# Swap by swap: a minibinder for Tse2

The target is a Tse2 ADP-ribosyltransferase toxin domain-containing protein from Pseudomonadota.

Target sequence: MDNEIVQFKSLVELREYIIQFDGYRARPTQAGEHPTLYREGDTCNSNTSGVRHRDYFFDVDGAWVLPHNQKGLSFSGTWKHLSGVYKMFSRGTERYPDVHWVLSKADLPKGLKFEPDMSKSSKAKGHYFLTVTERMHVSQLRQKLLWIADRMQKISPDGDLV

Starting minibinder: SEDDPDGEPTFKEWLDLLIDHFIDQQGNVADQIGFSTAYLEEAEAAGDKEGFEKYKNRIPDLFVLSEQILAKFIADVKELIAEDKAAQ

A model of the two together, with the target as the first chain:
Amino acid sequence: MDNEIVQFKSLVELREYIIQFDGYRARPTQAGEHPTLYREGDTCNSNTSGVRHRDYFFDVDGAWVLPHNQKGLSFSGTWKHLSGVYKMFSRGTERYPDVHWVLSKADLPKGLKFEPDMSKSSKAKGHYFLTVTERMHVSQLRQKLLWIADRMQKISPDGDLV
Amino acid sequence: SEDDPDGEPTFKEWLDLLIDHFIDQQGNVADQIGFSTAYLEEAEAAGDKEGFEKYKNRIPDLFVLSEQILAKFIADVKELIAEDKAAQ
Repeated sequence: MDNEIVQFKSLVELREYIIQFDGYRARPTQAGEHPTLYREGDTCNSNTSGVRHRDYFFDVDGAWVLPHNQKGLSFSGTWKHLSGVYKMFSRGTERYPDVHWVLSKADLPKGLKFEPDMSKSSKAKGHYFLTVTERMHVSQLRQKLLWIADRMQKISPDGDLV
Repeated sequence: SEDDPDGEPTFKEWLDLLIDHFIDQQGNVADQIGFSTAYLEEAEAAGDKEGFEKYKNRIPDLFVLSEQILAKFIADVKELIAEDKAAQ
């Protein structure tokens, strides 16, 4: 059942695949990267225990993540936003990005919630945050992000995209 | 169309995504420069020669990274402009 590899050869195929679902939250990653956690020591994505500092609202000692409905990992809930992010990640790379996704109504661990980006920027259209809704230790957030990653669906490029 | 959630991004939507990404990347590097500067000062005060040299050498590398982020952003914006002109 889980042995099926889902792949796409073009952005048209990716679009046809993802828009068939009744609501989704999708996140592109550089090829082979983990969908919800960053590598320890990542120079471009400063983090504690894989939890990226600039994605969340940390308390003063950096051990606790505070609730905020407009901070969290970025997801796309529309093709327009997803394709924009995908193309941005594709520029200047040797390997095309993977796309990880869940249904918009997927179960989430307690304390996490998808929230639409409410900013007035045009980038907010179709942008969602996977937010933290209650104070939690960064190690708790890491475990919840691992839980989600294990349950995300994945679609990968099949060679060079046309 | 700019109102179609399943359509293609407009020029402005694309540009806003590039700017947001650029600001985010530069902010992350700036945070790391700040942390490294503080650690450099702590190492000097503690007489930690290894720590001092580590952070002294790391800070220039972070400035090089910031320049690379800027160069990438400029290249992406130029490409976006060229794509937009070709579509006119």

Structures and outcomes alike are computed: a prediction, not an assay, settles each comparison.

## Step 1: P5L and E79D

Q: The binder's loop residue P5 rests on target T78 and hydrogen-bonds, backbone to backbone, with W79 and K80. Its E79, in helix 2, salt-bridges target R91. Is predicted binding better after P5L and E79D, or not?

A: It's worse. L5 keeps proline's contacts, but D79 hardly reaches R91, so the shorter acid is the likelier cause.

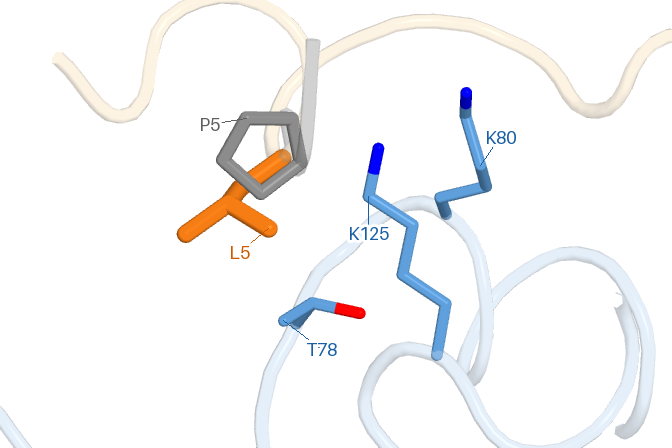
P5L beside target T78, K80 and K125, with the old side chain gray, the new one orange and target residues blue. Throughout, dashed lines are the polar contacts of just the one model drawn; the discussion ignores those that don't recur across predictions.

## Step 2: P5H and D6M

Q: Binder P5 lies against target T78, and D6's backbone hydrogen-bonds to target R15. Are P5H and D6M likely to reinforce the interaction?

A: No, they are predicted to undermine it badly. The binder cannot be placed reliably, so no contacts explain why.

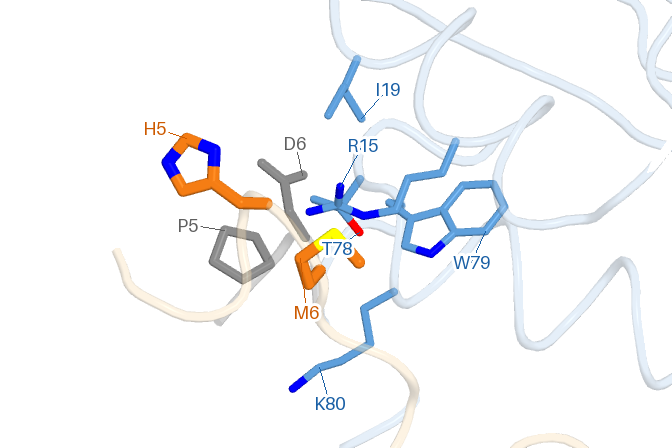
P5H and D6M, laid onto the earlier design's pose, near target R15, T78, W79 and K80.

## Step 3: P9D and L65K

Q: The binder's loop residue P9 touches target K80, and L65, in helix 2, meets target T43 and C44. Do P9D and L65K make a weaker binder?

A: Yes, a far weaker one is predicted, with no dependable pose. Putting charge into either nonpolar contact may be costly.

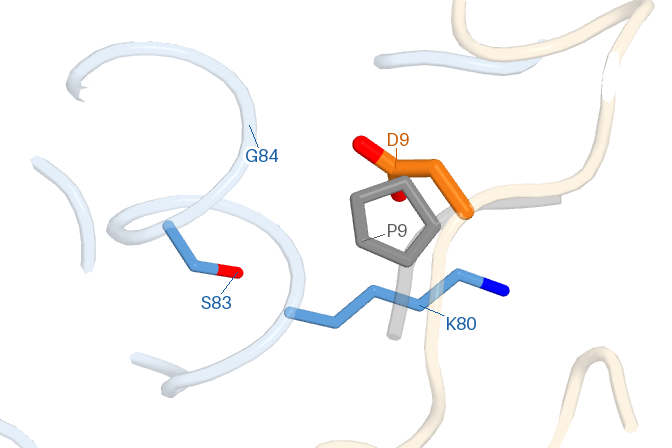
P9D beside target K80, S83 and G84.

## Step 4: N28D and E67K

Q: Binder N28, in helix 1, hydrogen-bonds to the target backbone at T43, C44 and S46, while binder E67 has no steady partner. Can the N28D and E67K variant out-bind the running best, still the starting design?

A: Yes, it is predicted to, and both swaps carry forward. D28 bonds to target S46's backbone and side chain and leans on R54. An acid plausibly suits this arginine's surroundings, though E67K may contribute.

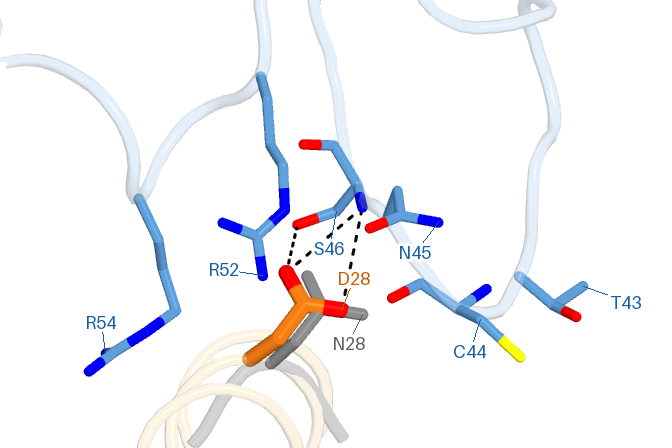
N28D among target T43, C44, S46, R52 and R54.

## Step 5: Q32H, E44K and K54Y

Q: Binder Q32, in helix 1, bonds to target T43's backbone and touches S46. Binder E44 and K54 make no lasting contact. Is predicted binding better after Q32H, E44K and K54Y, or not?

A: It's far worse. H32 bonds to the target backbone at D42 and S46, while binder D28 loses its bond to S46's side chain. These small shifts don't explain so large a drop.

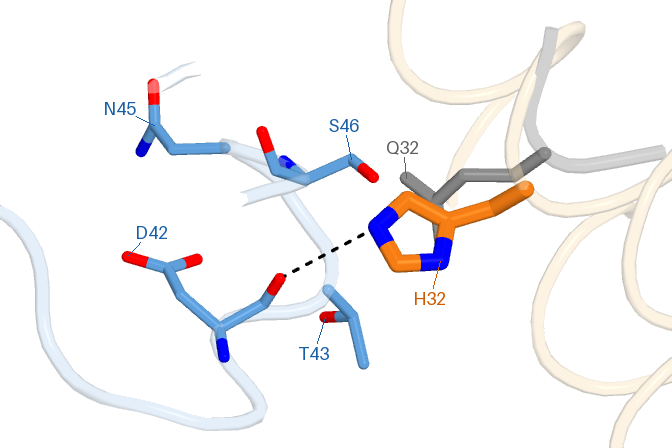
Q32H beside target D42, T43, N45 and S46.

## Step 6: Q32H and K54Y

Q: Binder Q32 again starts against target T43 and S46, and binder K54 without a partner. Are Q32H and K54Y alone likely to reinforce the interaction?

A: No, the modelled interaction is again badly undermined. H32 makes the same backbone bonds and D28 loses the same bond. The drop evidently doesn't require E44K.

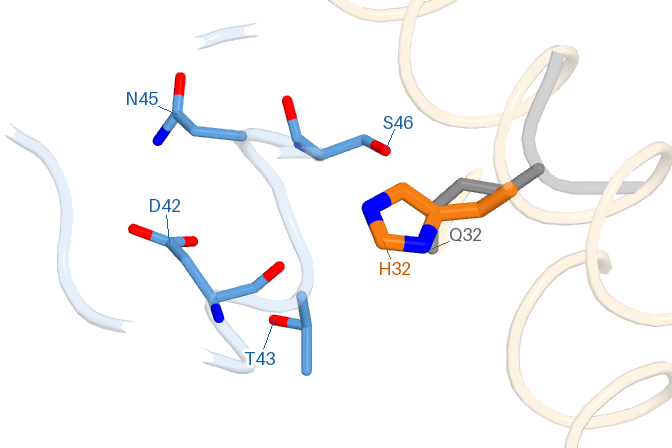
Q32H with target D42, T43, N45 and S46.

## Step 7: D28Y, Q32T and E83W

Q: Binder D28 and Q32 both meet target S46, and binder E83 salt-bridges target K87 and R91. Might D28Y, Q32T and E83W make a weaker binder?

A: Yes, far weaker by prediction, with its placement uncertain. Replacing acids with bulky rings probably fits these basic patches poorly, but no swap is isolated.

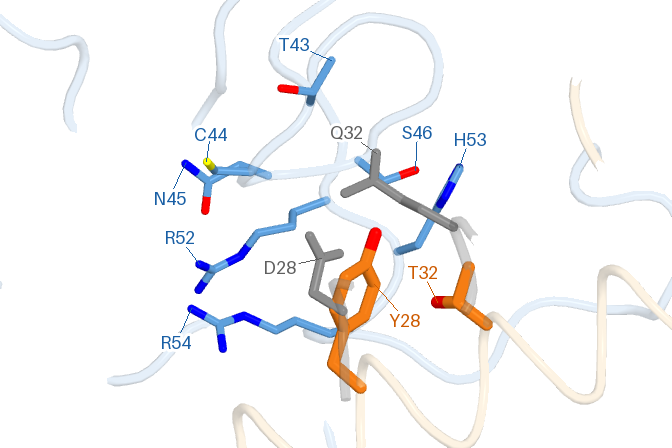
D28Y and Q32T near target T43, S46, R52 and R54.

## Step 8: E13A and E79N

Q: Binder E13 and E79 form salt bridges with target K80 and R91, respectively. Can the E13A and E79N variant out-bind the running best?

A: No, it is predicted to fall far short, and no trustworthy pose emerges. Neither replacement can form a salt bridge, a likely reason.

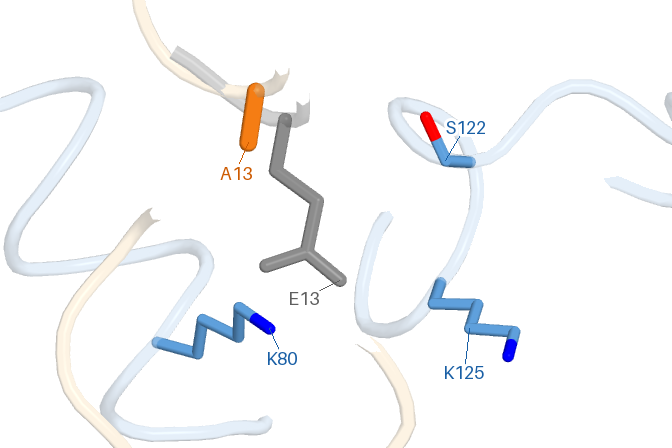
E13A near target K80, S122 and K125.

## Step 9: P9H and D28W

Q: Binder P9 touches target K80, and D28 sits against target S46 and R54. Is predicted binding better after P9H and D28W, or not?

A: It's far worse, and the pose is unresolved. Tryptophan may crowd a site suited to a small polar residue, though P9H could share the blame.

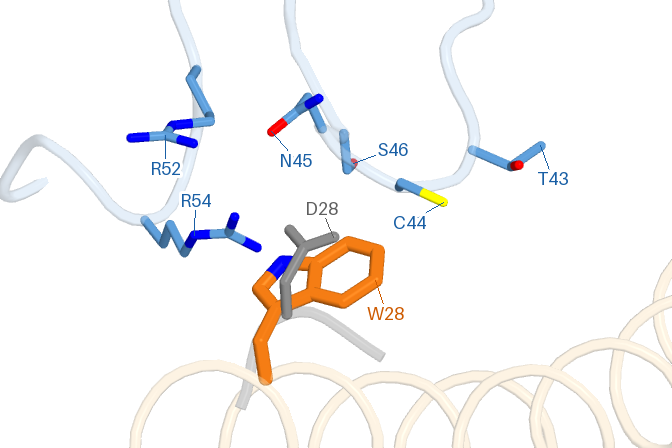
D28W among target C44, S46, R52 and R54.

## Step 10: F35V and R58I

Q: Binder F35 only grazes target H53, as binder R58 does target T43. Are F35V and R58I likely to reinforce the interaction?

A: No, it is predicted to stay about as it is, so neither is kept. Neither new residue contacts the target steadily, suggesting that these edge positions contribute little.

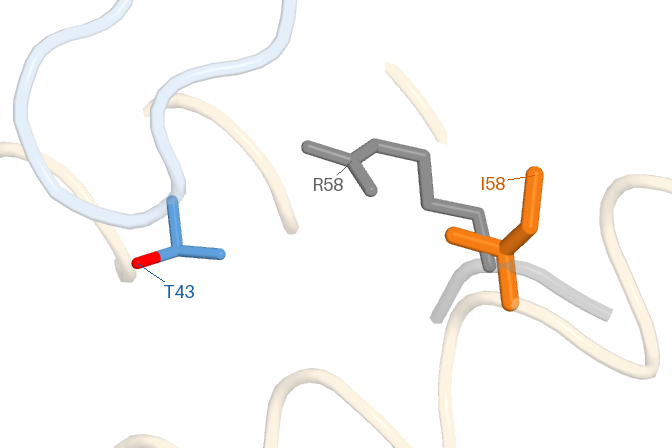
R58I near target T43.

## Step 11: S1Y and D24Y

Q: The backbone of binder S1 bonds to target K80, and D24, in helix 1, salt-bridges target R52 and R54. Would S1Y and D24Y make a weaker binder?

A: Yes, predicted binding is far weaker, with no convincing pose. Losing the acid that pairs with those arginines is the likeliest cause, although S1Y isn't ruled out.

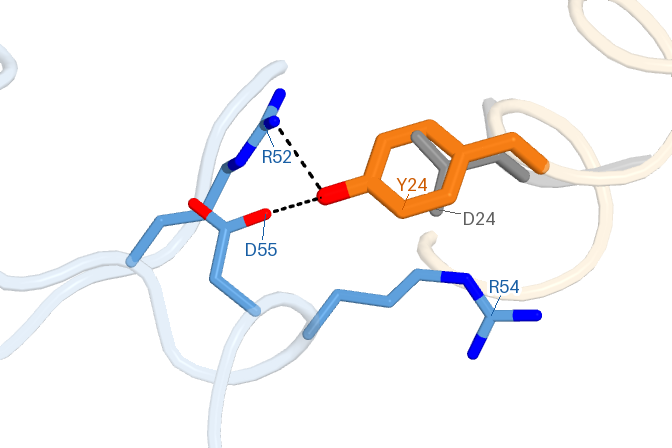
D24Y beside target R52, R54 and D55.

## Step 12: E8S and D28N

Q: The binder's loop residue E8 brushes target W79, K80 and S83, while D28 bonds to target S46. Can the E8S and D28N variant out-bind the running best?

A: No, it falls short in the prediction. S8 only skims K80, and N28 regains its original backbone bonds. Together with step 4, this suggests that charge matters more than those bonds, though neither step isolates it.

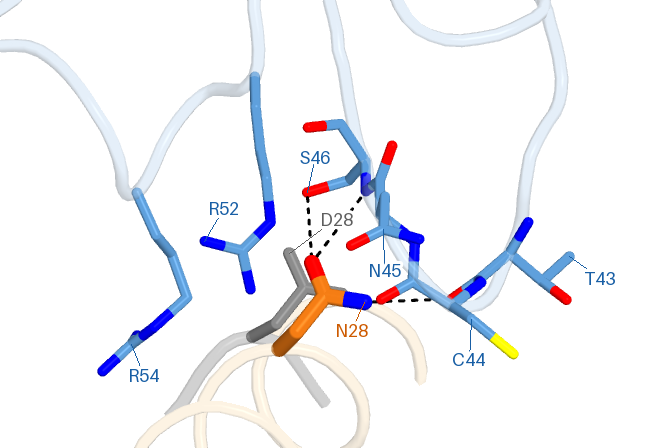
D28N among target T43, C44, S46 and R54.

## Step 13: P9Y and R58Y

Q: Binder P9 rests on target K80, and R58 scarcely meets target T43. Is predicted binding better after P9Y and R58Y, or not?

A: It's worse. Y58 stays marginal, while Y9 spreads across target K80, H81 and G84. Binder D6 loses its bond to target R15 and E13 its packing against K80, so the ring may displace its neighbors.

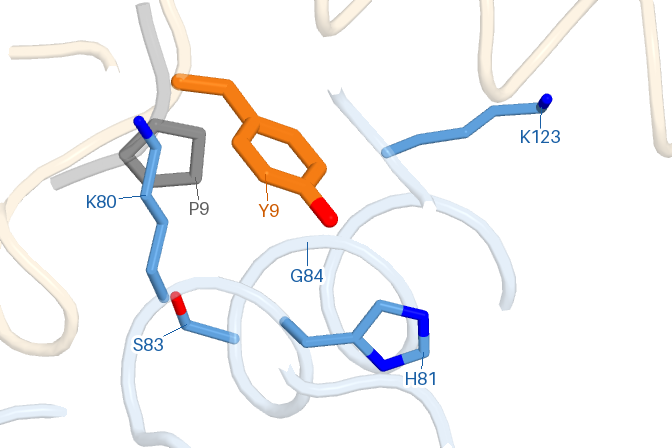
P9Y beside target K80, H81 and G84.

## Step 14: E2W, D28S and F35L

Q: Binder E2's backbone bonds to target K80, D28 bonds to target S46, and F35 grazes target H53. Are E2W, D28S and F35L likely to reinforce the interaction?

A: No, they are expected to undermine it severely. W2 leans on K80 without the bond, S28 bonds to the target backbone, and L35 has no steady contact. Bonds to target R15 and S122 also vanish. Shedding acids plausibly hurts against this basic surface.

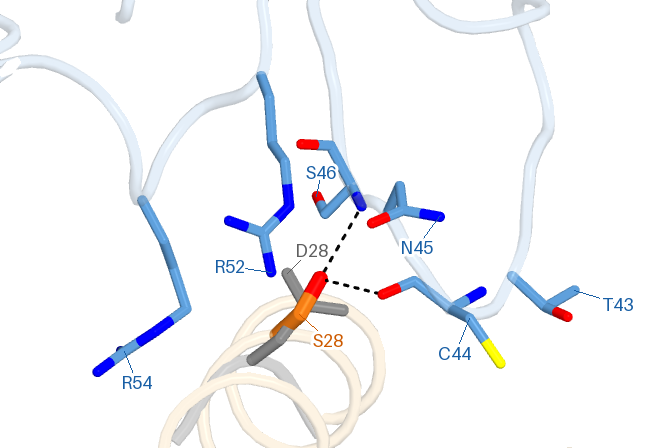
D28S among target C44, S46, R52 and R54.

## Step 15: P5D and D31E

Q: Binder P5 pairs with the backbone of target W79 and K80, and D31, in helix 1, salt-bridges target R54. Do P5D and D31E make a weaker binder?

A: Yes, a weaker one is predicted. D5 merely touches K80, binder S1, E2 and D6 lose their backbone bonds, and E31 leaves R54 for target S46 and H53. Proline's rigidity may hold the loop in place, though the lost salt bridge could also matter.

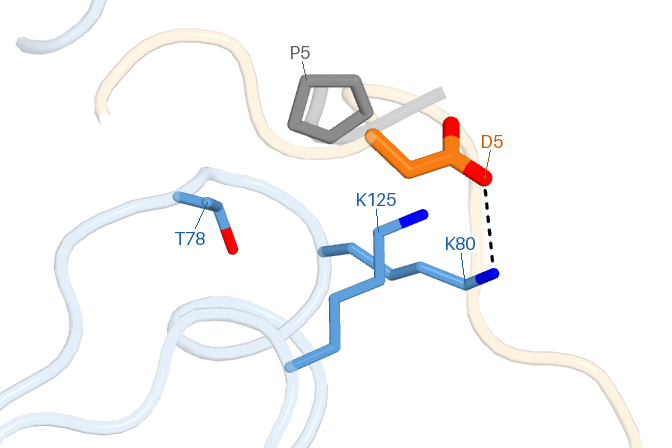
P5D near target T78, K80 and K125.

## Step 16: W14Q, Q32H and K54Y

Q: Binder W14, in helix 1, lies against target G84 and K87. Q32 meets target T43 and S46, and binder K54 has no partner. Can the W14Q, Q32H and K54Y variant out-bind the running best?

A: Yes, it is predicted to, and all three swaps carry forward. Q14 hydrogen-bonds to target R91, H32 rests on T43 and S46, and Y54 has no steady contact. Only W14Q separates this variant from step 6, so it makes the difference in this background. Removing the bulky ring may let the loop settle: binder E8 now bonds to target W79 and K80, and P9 moves onto G84.

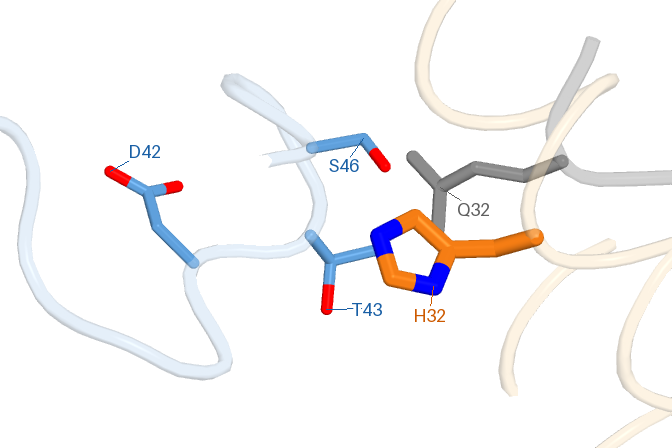
Q32H beside target D42, T43 and S46.

## Step 17: L18M and E79D

Q: Binder L18, in helix 1, sits against target M88, and E79 salt-bridges target R91. Is predicted binding better after L18M and E79D, or not?

A: It's about unchanged, so the running best stays. M18 keeps the M88 contact, while D79 hardly reaches R91. Unlike in step 1, binder Q14 is available to hold R91, which may cushion the loss.

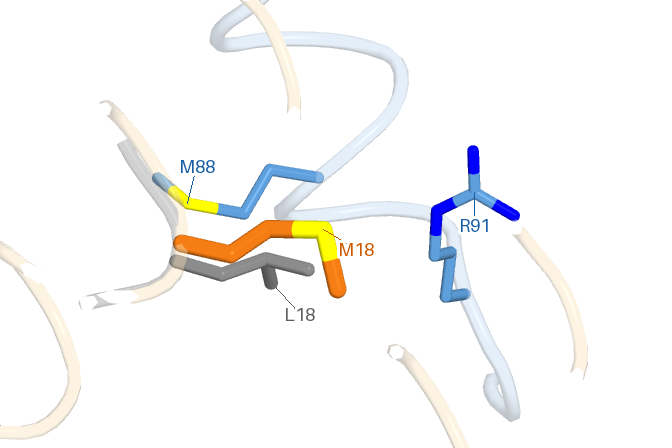
L18M near target M88 and R91.

## The final design

The overall best comes from step 16 and carries W14Q, N28D, Q32H, K54Y and E67K. Its predicted binding is far better than the starting design's, and its interface is modelled confidently.

Final sequence: SEDDPDGEPTFKEQLDLLIDHFIDQQGDVADHIGFSTAYLEEAEAAGDKEGFEYYKNRIPDLFVLSKQILAKFIADVKELIAEDKAAQ

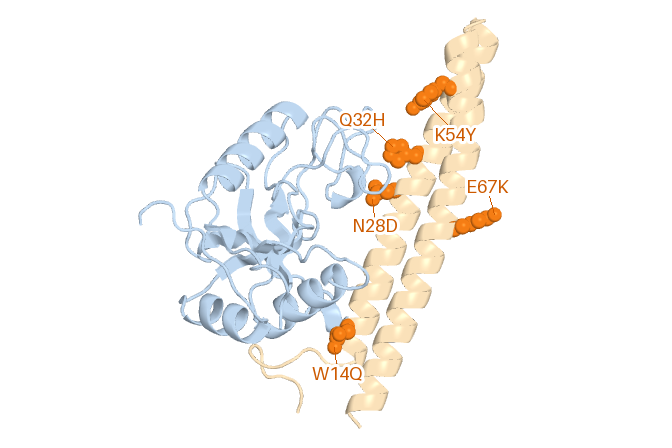
The final complex, with the target pale blue, the binder pale orange and side chains changed from the start as orange spheres.

## What this target wants

The predictions favor acids facing the target's basic residues: binder D24 and D28 at target R52 and R54, E13 at target K80, D20 at target K123, and E79 and E83 at target R91. Between these patches, binder L17 supplies nonpolar packing against target G84 and V85, while L18 and H21 cover target M88.

They also favor keeping binder P5 and P9, in a loop whose backbone bonds to target R15, W79 and K80. At binder position 14, glutamine beats tryptophan, at least alongside H32 and Y54, a pair that fares badly without it.

The predictions argue against aromatic rings at binder positions 9, 24 and 28, and against stripping acids from the interface. Because the swaps come in groups, these warnings about single positions remain inferences.